# Side-chain recognition between a minibinder and an Rrf2 family regulator

The target was an Rrf2 family transcriptional regulator from Nitrospirota.

Target sequence: MLRLSTKGQYGVRAMFELARNFEKGPLTIREIANRQDVSVAYLEQLLNKLRKSKLIRSQKGPGGGYVIAKKPHEISVGMILNSLEGPVAITQCLDPSANKKGCKRVEGCVARLLWKSLGEKIESFLDTINLNDLLNEESKLSR

Starting minibinder sequence: SKEREAMIRFVYGMFFGFSEEQLKEFREALKKMAEETEDPEMKELLEAFIKLAEIMLEEEKNN

The predicted pose of the binder on its target:
């Protein structure tokens, strides 16, 4: 089932914060980490992968931080998840009935027709959702 | 479409949090849409999200 890894969940949350700040300036890693209640060291690992995938850019020096590298509507949820762990993390979470021996049996779960088909449909849909879609959802739920 | 909006809302909750009650509500809304849609691809997609919701609810219940 689509039970996202911690990496995928916080990766999307980090990109969401950067998309919210699009054209407003960079966010520091501390600002992002505080909003996500996660250690700076863990977030550094995520941001490094996202930067290598060219989804974000770093700005060095005082007042620096991270900025989104593309417009929010150009970055899909699927792109973010693929840059962090790819579709394997999603497929791995979709098969809890595979006895939960941990993640080593991922190839076996992917080979099962039903579970693979569910993962592919969900992943394909996530490729159609961009960060603007998520920002719009937050606006509809605003407090 | 209403189906797309419902699935986006579900996906938003997956990343930013929702209650068990909200998850049950999403499941029921998706079930109704799956029964009403005549588009086979949309129906299969909705059923995938319904299955996801069911598994998430079982894991919350058990631990």
């Amino acid at each position: 089932m689509l039970r996202l890894s911690t990496k995928g969940q916080y990766g999307v949350r980090a990109m969401f914060e950067l998309a919210r700040n699009f054209e407003k300036g960079p966010l520091t890693i501390r600002e992002i980490a505080n909003r996500q209640d996660v250690s700076v060291a863990y977030l550094e690992q995520l941001l490094n992968k996202l930067r290598k995938s060219k989804l974000i850019r770093s700005q060095k020096g005082p007042g620096g931080g991270y900025v989104i590298a593309k417009k929010p509507h150009e970055i899909s949820v699927g792109m973010i998840l693929n840059s962090l762990e790819g579709p394997v993390a999603i497929t791995q979470c979709l098969d809890p009935s595979a006895n939960k021996k941990g993640c080593k049996r991922v190839e076996g779960c992917v080979a099962r027709l039903l579970w693979k088909s569910l993962g592919e449909k969900i992943e394909s849909f996530l490729d159609t959702i961009n960060l603007n879609d998520l920002l719009n959802e937050e606006s509809k739920l605003s407090r | 479409s209403k189906e797309r909006e419902a699935m986006i809302r579900f996906v938003y909750g997956m990343f930013f949090g929702f209650s068990e009650e909200q998850l049950k509500e999403f499941r029921e809304a998706l079930k109704k849409m799956a029964e009403e849609t005549e588009d086979p691809e949309m129906k299969e997609l909705l059923e995938a999200f319904i299955k996801l919701a069911e598994i998430m609810l079982e894991e919350e219940k058990n631990n």

The target–binder structures were modeled, so every binding outcome drawn from them is a prediction rather than a measurement.

## Helix 3 beside target L118 and R3

The first step, K51A in binder helix 3, left predicted binding essentially unchanged. The lysine had rested against target L118, and alanine still reached that residue, suggesting that the contact did not need a long, charged side chain. Elsewhere, the salt bridge between binder E59 and target R3 disappeared. The starting sequence remained the working design, the one on which new swaps were made.

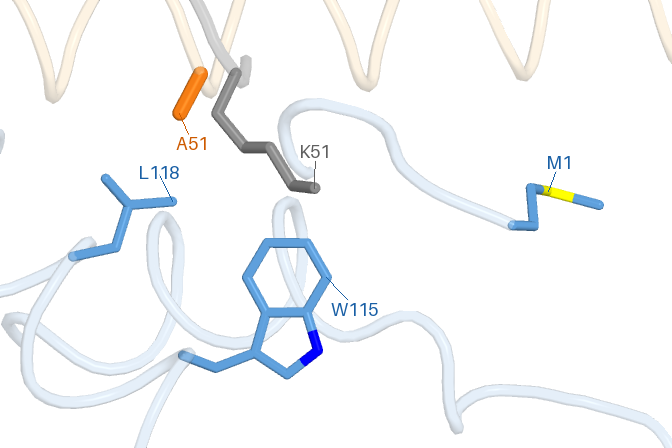
K51A near target M1, W115 and L118, with the old side chain in gray, the new one in orange and the target's residues in blue. These views use one predicted model apiece and draw its polar contacts as dashes; a bond that most other predictions lack is treated as absent in the text.

E59M, farther along helix 3, also made little difference to predicted affinity and was not kept. Uncharged methionine gave up the salt bridge to target R3 and found no lasting partner. The ion pair apparently contributed little, as often happens where water competes for both charges.

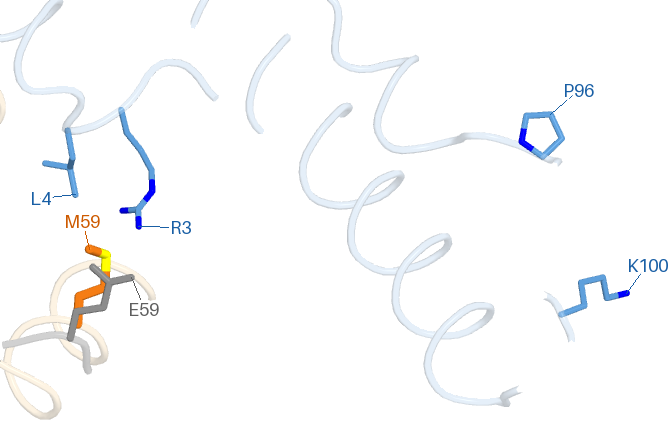
E59M with target R3, L4, P96 and K100.

## The nonpolar face of helix 1

With V11I in helix 1, predicted binding stayed about the same. Valine had touched target F125, L126 and I129, whereas isoleucine held only L126. This nonpolar patch seemed to tolerate an extra carbon without rewarding it, and valine stayed.

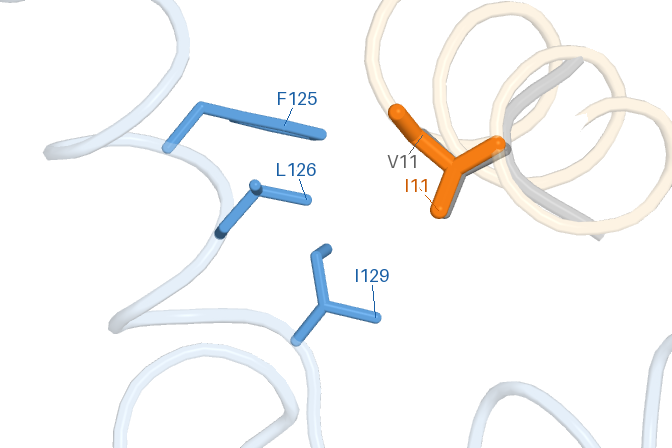
V11I beside target F125, L126 and I129.

The next step combined F15I in helix 1 with E41A and L52F in helix 3, and predicted affinity hardly moved. Binder F15 had lain among target L4, Q9, V12, V77 and L81. The smaller isoleucine touched target V12 and L134 and preserved the backbone hydrogen bond to target R13. At binder position 52, phenylalanine kept leucine's contacts with target L2 and I122 and added R3, while position 41 had no stable contact in either form. A gain at 52 may have offset a loss at 15, but the step did not separate them. None of the swaps was adopted.

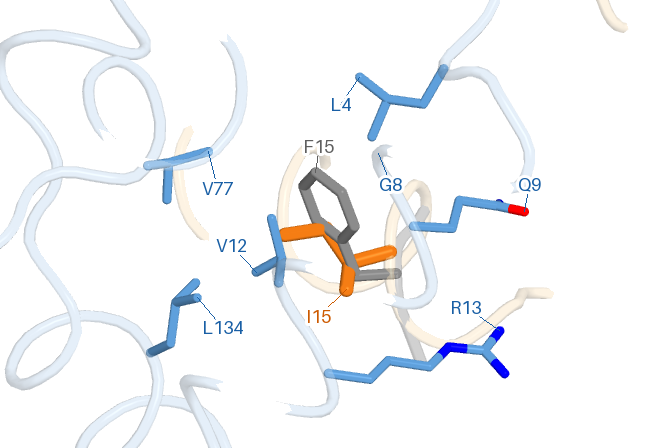
F15I among target L4, Q9, V12, R13, V77 and L134.

Together, R9Q, F15Y and F16W in helix 1 were predicted to impair binding and were set aside. Glutamine still lay against target E137 but lacked arginine's salt bridge to it. Tyrosine kept most of the contacts at position 15, losing target L81, and brought a hydroxyl into largely nonpolar surroundings. Tryptophan retained target R13 and F16 and added L134. Binder R4, Y12 and E59 also parted from target F125, F16 and R3, respectively. Either the lost charge or crowding by the larger rings could have contributed.

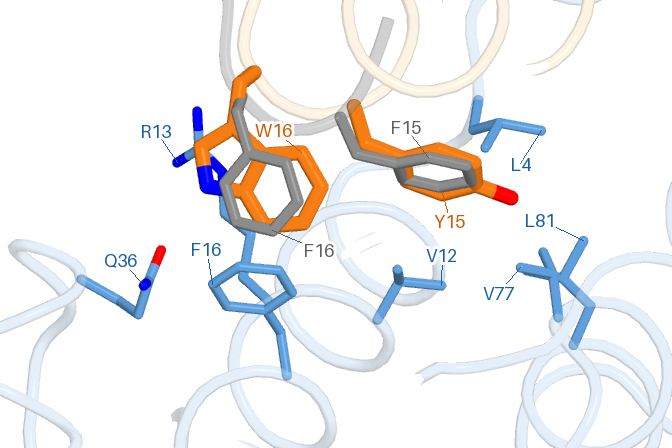
F15Y and F16W with target L4, V12, R13, F16, V77 and L81.

I8W, V11Y and M14N, all in helix 1, made predicted binding much weaker and were discarded. Binder I8 had met target I129, D133 and E137, and binder V11 had covered the patch around target L126. Binder M14 had touched target L4, with a backbone hydrogen bond to target Q9. The variant could not be placed reliably on the target, so its contacts were unknown. Plausibly the two bulky rings did not fit where compact side chains had, or polar asparagine was a poor partner for a leucine.

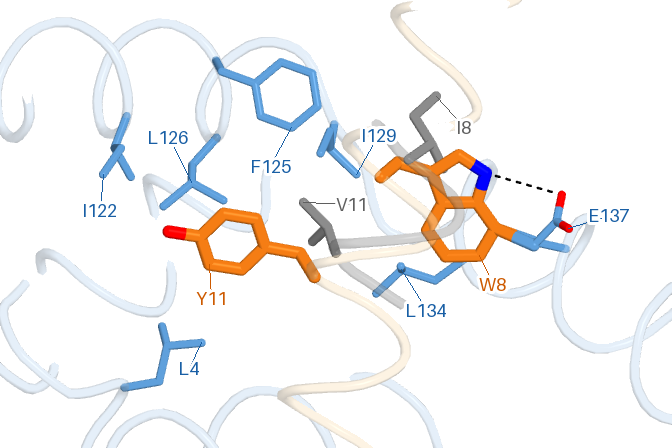
I8W and V11Y near target F125, L126, I129, L134 and E137.

On its own, F16N was predicted to destabilize the complex severely, and it was not retained. The binder's phenylalanine had leaned on target R13 and F16, both suitable neighbors for an aromatic ring. With asparagine, no dependable binding arrangement emerged. Losing that packing may have mattered in this sequence, or asparagine, which is poor at forming helices, may have unsettled helix 1.

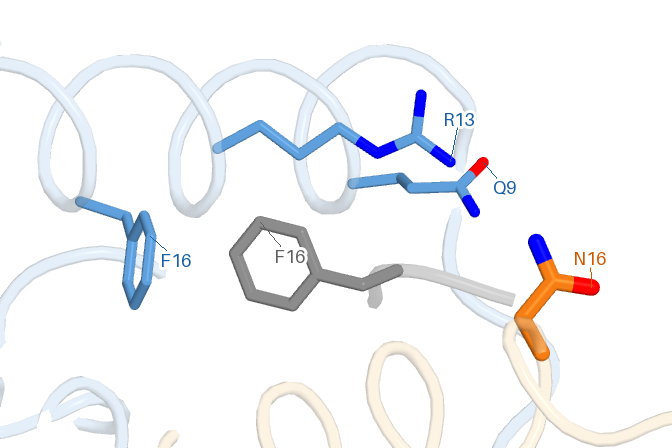
F16N, superimposed on the earlier design's pose, beside target Q9, R13 and F16.

When M7Y and R9A in helix 1 were combined with E59M, predicted affinity was far lower. Tyrosine kept methionine's contact with target F125, but alanine only grazed target E137, and the salt bridges to target E137 and R3 were both gone. Binder R4 lost its contact with target F125 and a hydrogen bond to target T128, while binder V11 lost target I129. Since E59M alone had been neutral, the helix 1 swaps were the likelier cause. The working design stood.

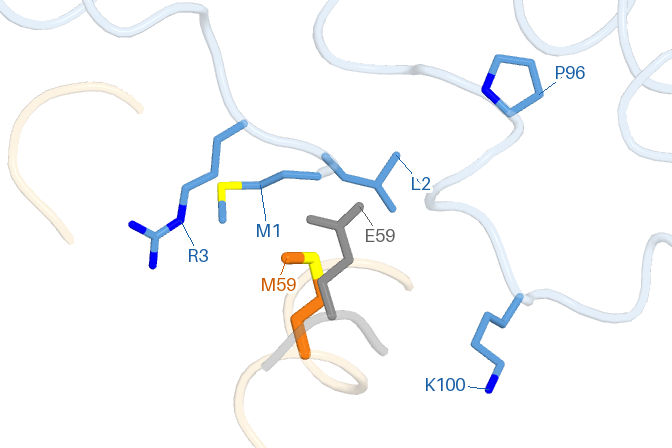
E59M with target M1, L2, R3, P96 and K100.

## Around target W115 and the target's N-terminus

K51I in helix 3 had no appreciable effect on predicted binding. Isoleucine kept the contact with target L118 and also reached W115. Although it suited those nonpolar neighbors chemically, the added contact brought no evident benefit, and the swap was dropped.

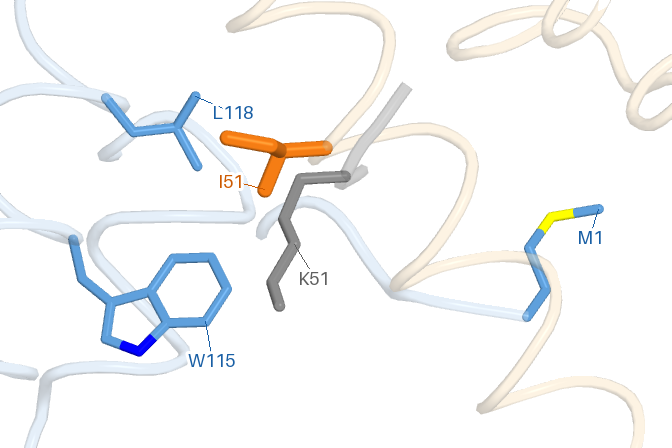
K51I beside target M1, W115 and L118.

F16S, L30F and I55S, one in each helix, were together predicted to improve binding and entered the working design. At position 55, serine traded isoleucine's contact with target W115 for a hydrogen bond to the backbone of target L2. That residue lay in a loop, where backbone groups are often free to pair with a hydroxyl. Serine at 16 gave up target R13 and F16, position 30 made no lasting target contact before or after, and binder F15 lost target L81.

The new hydrogen bond was a plausible source of the gain, although no swap was isolated. Binder position 16 evidently did not need a ring in this setting, and the contacts did not explain why serine was accepted here when asparagine alone had not been.

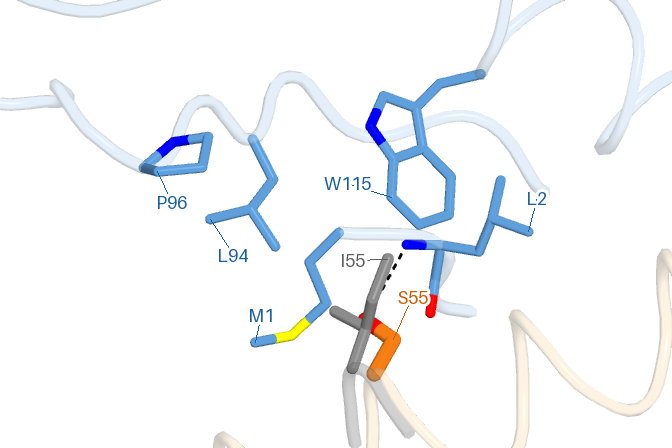
I55S with target M1, L2, L94, P96 and W115.

The following step made M7W and Y12F in helix 1 along with the reversal S55I, and predicted binding was sharply reduced. Binder M7 had rested on target F125, binder Y12 had spanned target F16, L134, E137, E138 and L141, and binder S55 had bonded to the target backbone. The variant had no trustworthy placement and was abandoned. It added bulk at 7 while removing hydroxyls at 12 and 55, and any of these changes might have been costly.

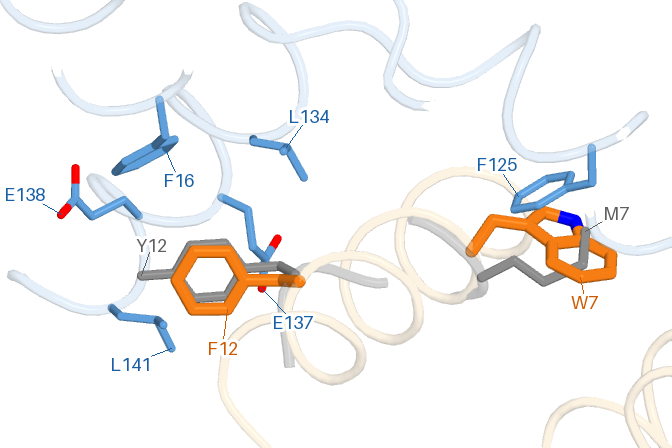
Y12F and M7W with target F16, F125, L134, E137, E138 and L141.

K51A was then tried in the new working design, where it was predicted to strengthen binding and was carried forward. Here lysine had lain against target W115 and L118, whereas alanine only brushed target L2 and L118. A close approach between two positive charges, binder R9 and target K140, also vanished. Relief of that repulsion, or room for helix 3 to settle, may have helped. The same swap had been neutral in the starting sequence, so its value appeared to depend on the swaps adopted since.

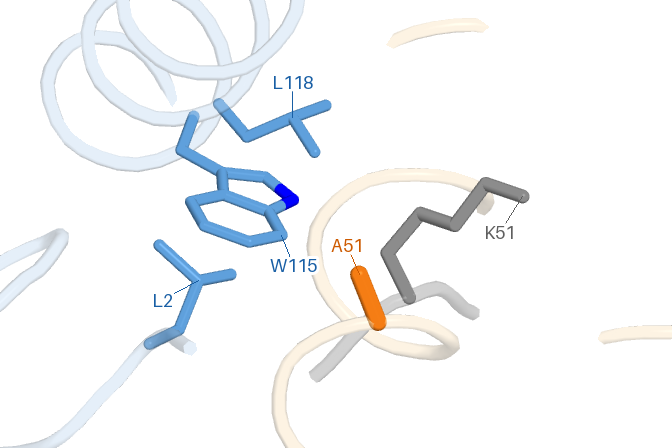
K51A beside target L2, W115 and L118.

## Binder F15 and positions outside the contact surface

With F15I alone, predicted affinity was much lower, so phenylalanine stayed. Its ring had nestled among target L4, Q9, V12 and V77, with a backbone hydrogen bond to target R13. The isoleucine variant yielded no reliable complex, perhaps because a shorter, branched side chain could not fill that space. The swap had been tolerated earlier, but that binder still carried F16 and also had E41A and L52F, which may have compensated.

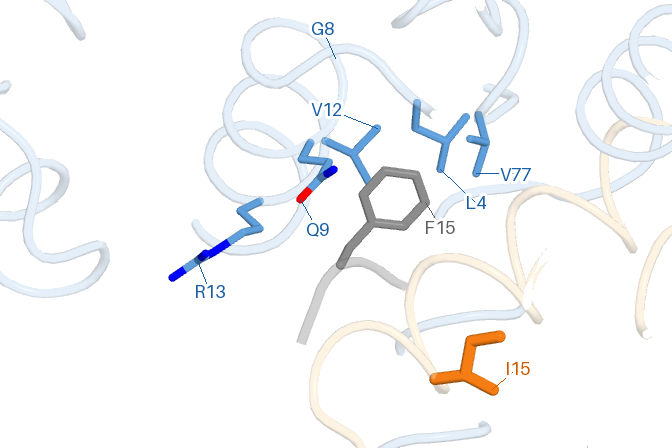
F15I, overlaid on the earlier design's pose, among target L4, G8, Q9, V12, R13 and V77.

K2A in helix 1, joined by E20L and A29R in helix 2, left predicted binding about where it was. None of these positions engaged the target consistently before or after, which probably explained why their charges mattered so little. Binder V11 lost target F125 and binder Y12 lost target L134 without evident cost. The swaps were not taken up.

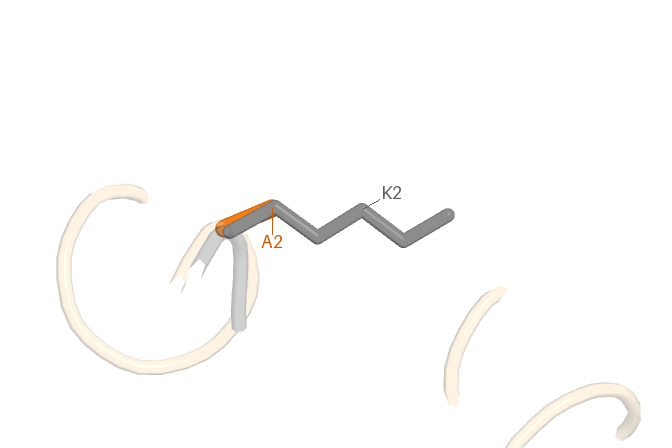
K2A, with no target residue near enough to be drawn.

## Along the target surface from K121 to L141

M7F and Y12E in helix 1, with L45W in helix 3, were predicted to impair binding greatly and were rejected. Binder M7 and L45 had shared target F125, with L45 also touching target K121, and binder Y12 had lain against a surface that included target E137 and E138. The variant's position was too uncertain to assign new contacts. Glutamate at 12 would have replaced a broad ring with a negative charge beside two acidic residues, and the larger rings at 7 and 45 may have crowded target F125.

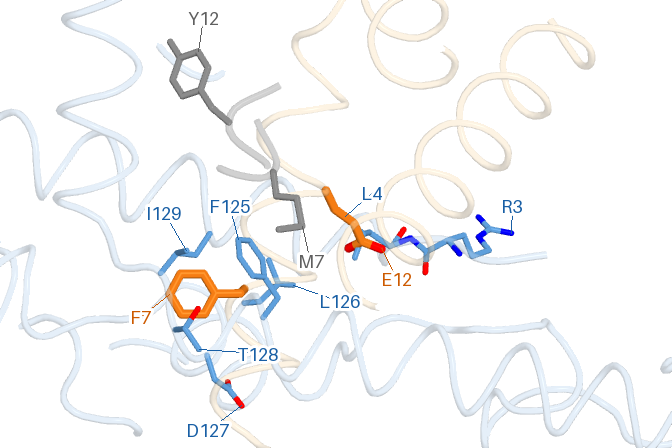
Y12E and M7F, placed on the earlier design's pose, with target R3, L4, F125, L126, T128 and I129.

After the single swap R4Q in helix 1, predicted binding was far weaker, and arginine was retained. It had formed hydrogen bonds to both the side chain and the backbone of target T128. No convincing bound arrangement was found with glutamine. Although glutamine can also donate hydrogen bonds, it probably lacked the reach, charge or spread of donor groups needed here.

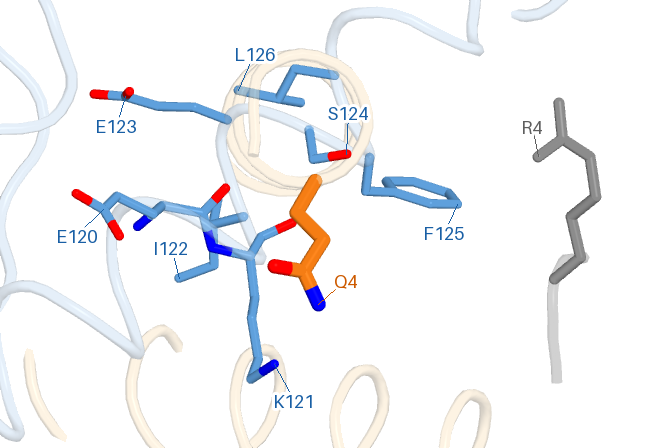
R4Q, superimposed on the earlier design's pose, with target residues E120 through L126.

Combining I8L in helix 1 with E44I and E59D in helix 3 was predicted to destabilize the complex markedly. Binder I8 had fitted against target F125, I129 and D133, while binder E44 and E59 had formed salt bridges with target K121 and R3, respectively. The variant could not be positioned with confidence and was not kept. Leucine changed the branching at 8, isoleucine removed the charge at 44, and aspartate shortened the reach at 59. Given the earlier tolerance of E59M, the first two seemed more likely to be responsible.

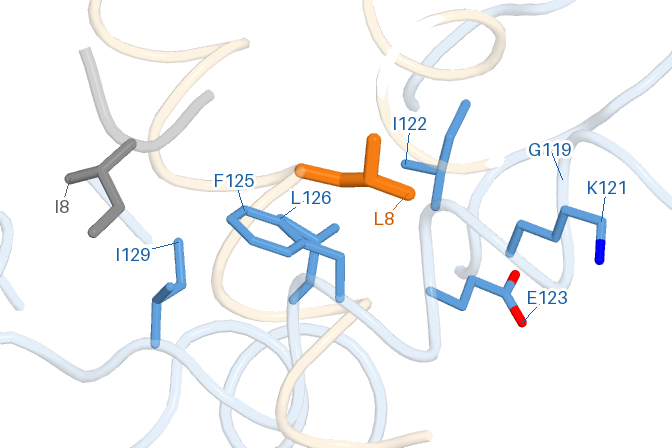
I8L, overlaid on the earlier design's pose, with target K121, I122, F125, L126 and I129.

## The interface as a whole

The best design overall carried F16S, L30F, K51A and I55S. Its predicted binding was much stronger than that of the starting sequence, and its interface was modeled with confidence.

Final minibinder sequence: SKEREAMIRFVYGMFSGFSEEQLKEFREAFKKMAEETEDPEMKELLEAFIALAESMLEEEKNN

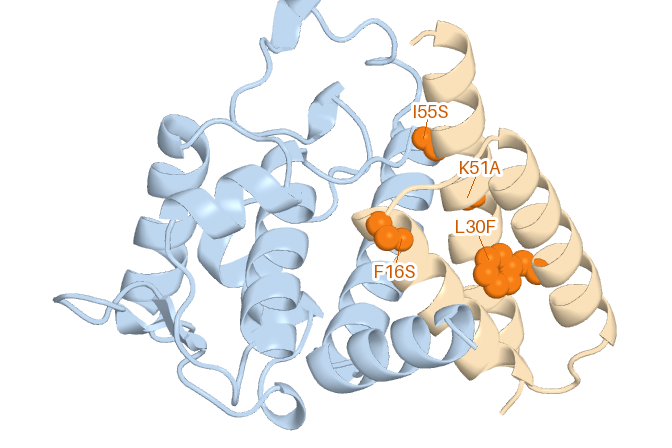
The final complex, with the target in pale blue, the binder in pale orange and the side chains that differ from the start as orange spheres.

The predictions favored a binder that covered the target's nonpolar surface around I122, F125, L126 and I129, using M7, I8 and V11 from helix 1 and L45, A48, F49 and L52 from helix 3. Two binder rings extended that core: F15 against target L4, V12 and V77, and Y12 between target F16 and the stretch from L134 to L141.

Among polar residues, the clearest preference was for arginine at binder position 4, facing target T128. The favored design also paired binder R9 with target E137 and binder E44 with target K121, although neither pair was tested alone. Near the target's N-terminus, the predictions favored small side chains: alanine at 51 together with a hydrogen-bonding serine at 55, in a binder that also carried S16 and F30. Binder positions 2, 20 and 29 tolerated change, as did 59 in the starting sequence.

The single swaps disfavored by the predictions were R4Q, F16N and, in the improved background, F15I. Combinations that put aromatic rings at 7, 8, 11 or 45, replaced Y12, or removed the charge at 9 or 44 were also predicted to weaken binding, though the cost could not be assigned to any one swap.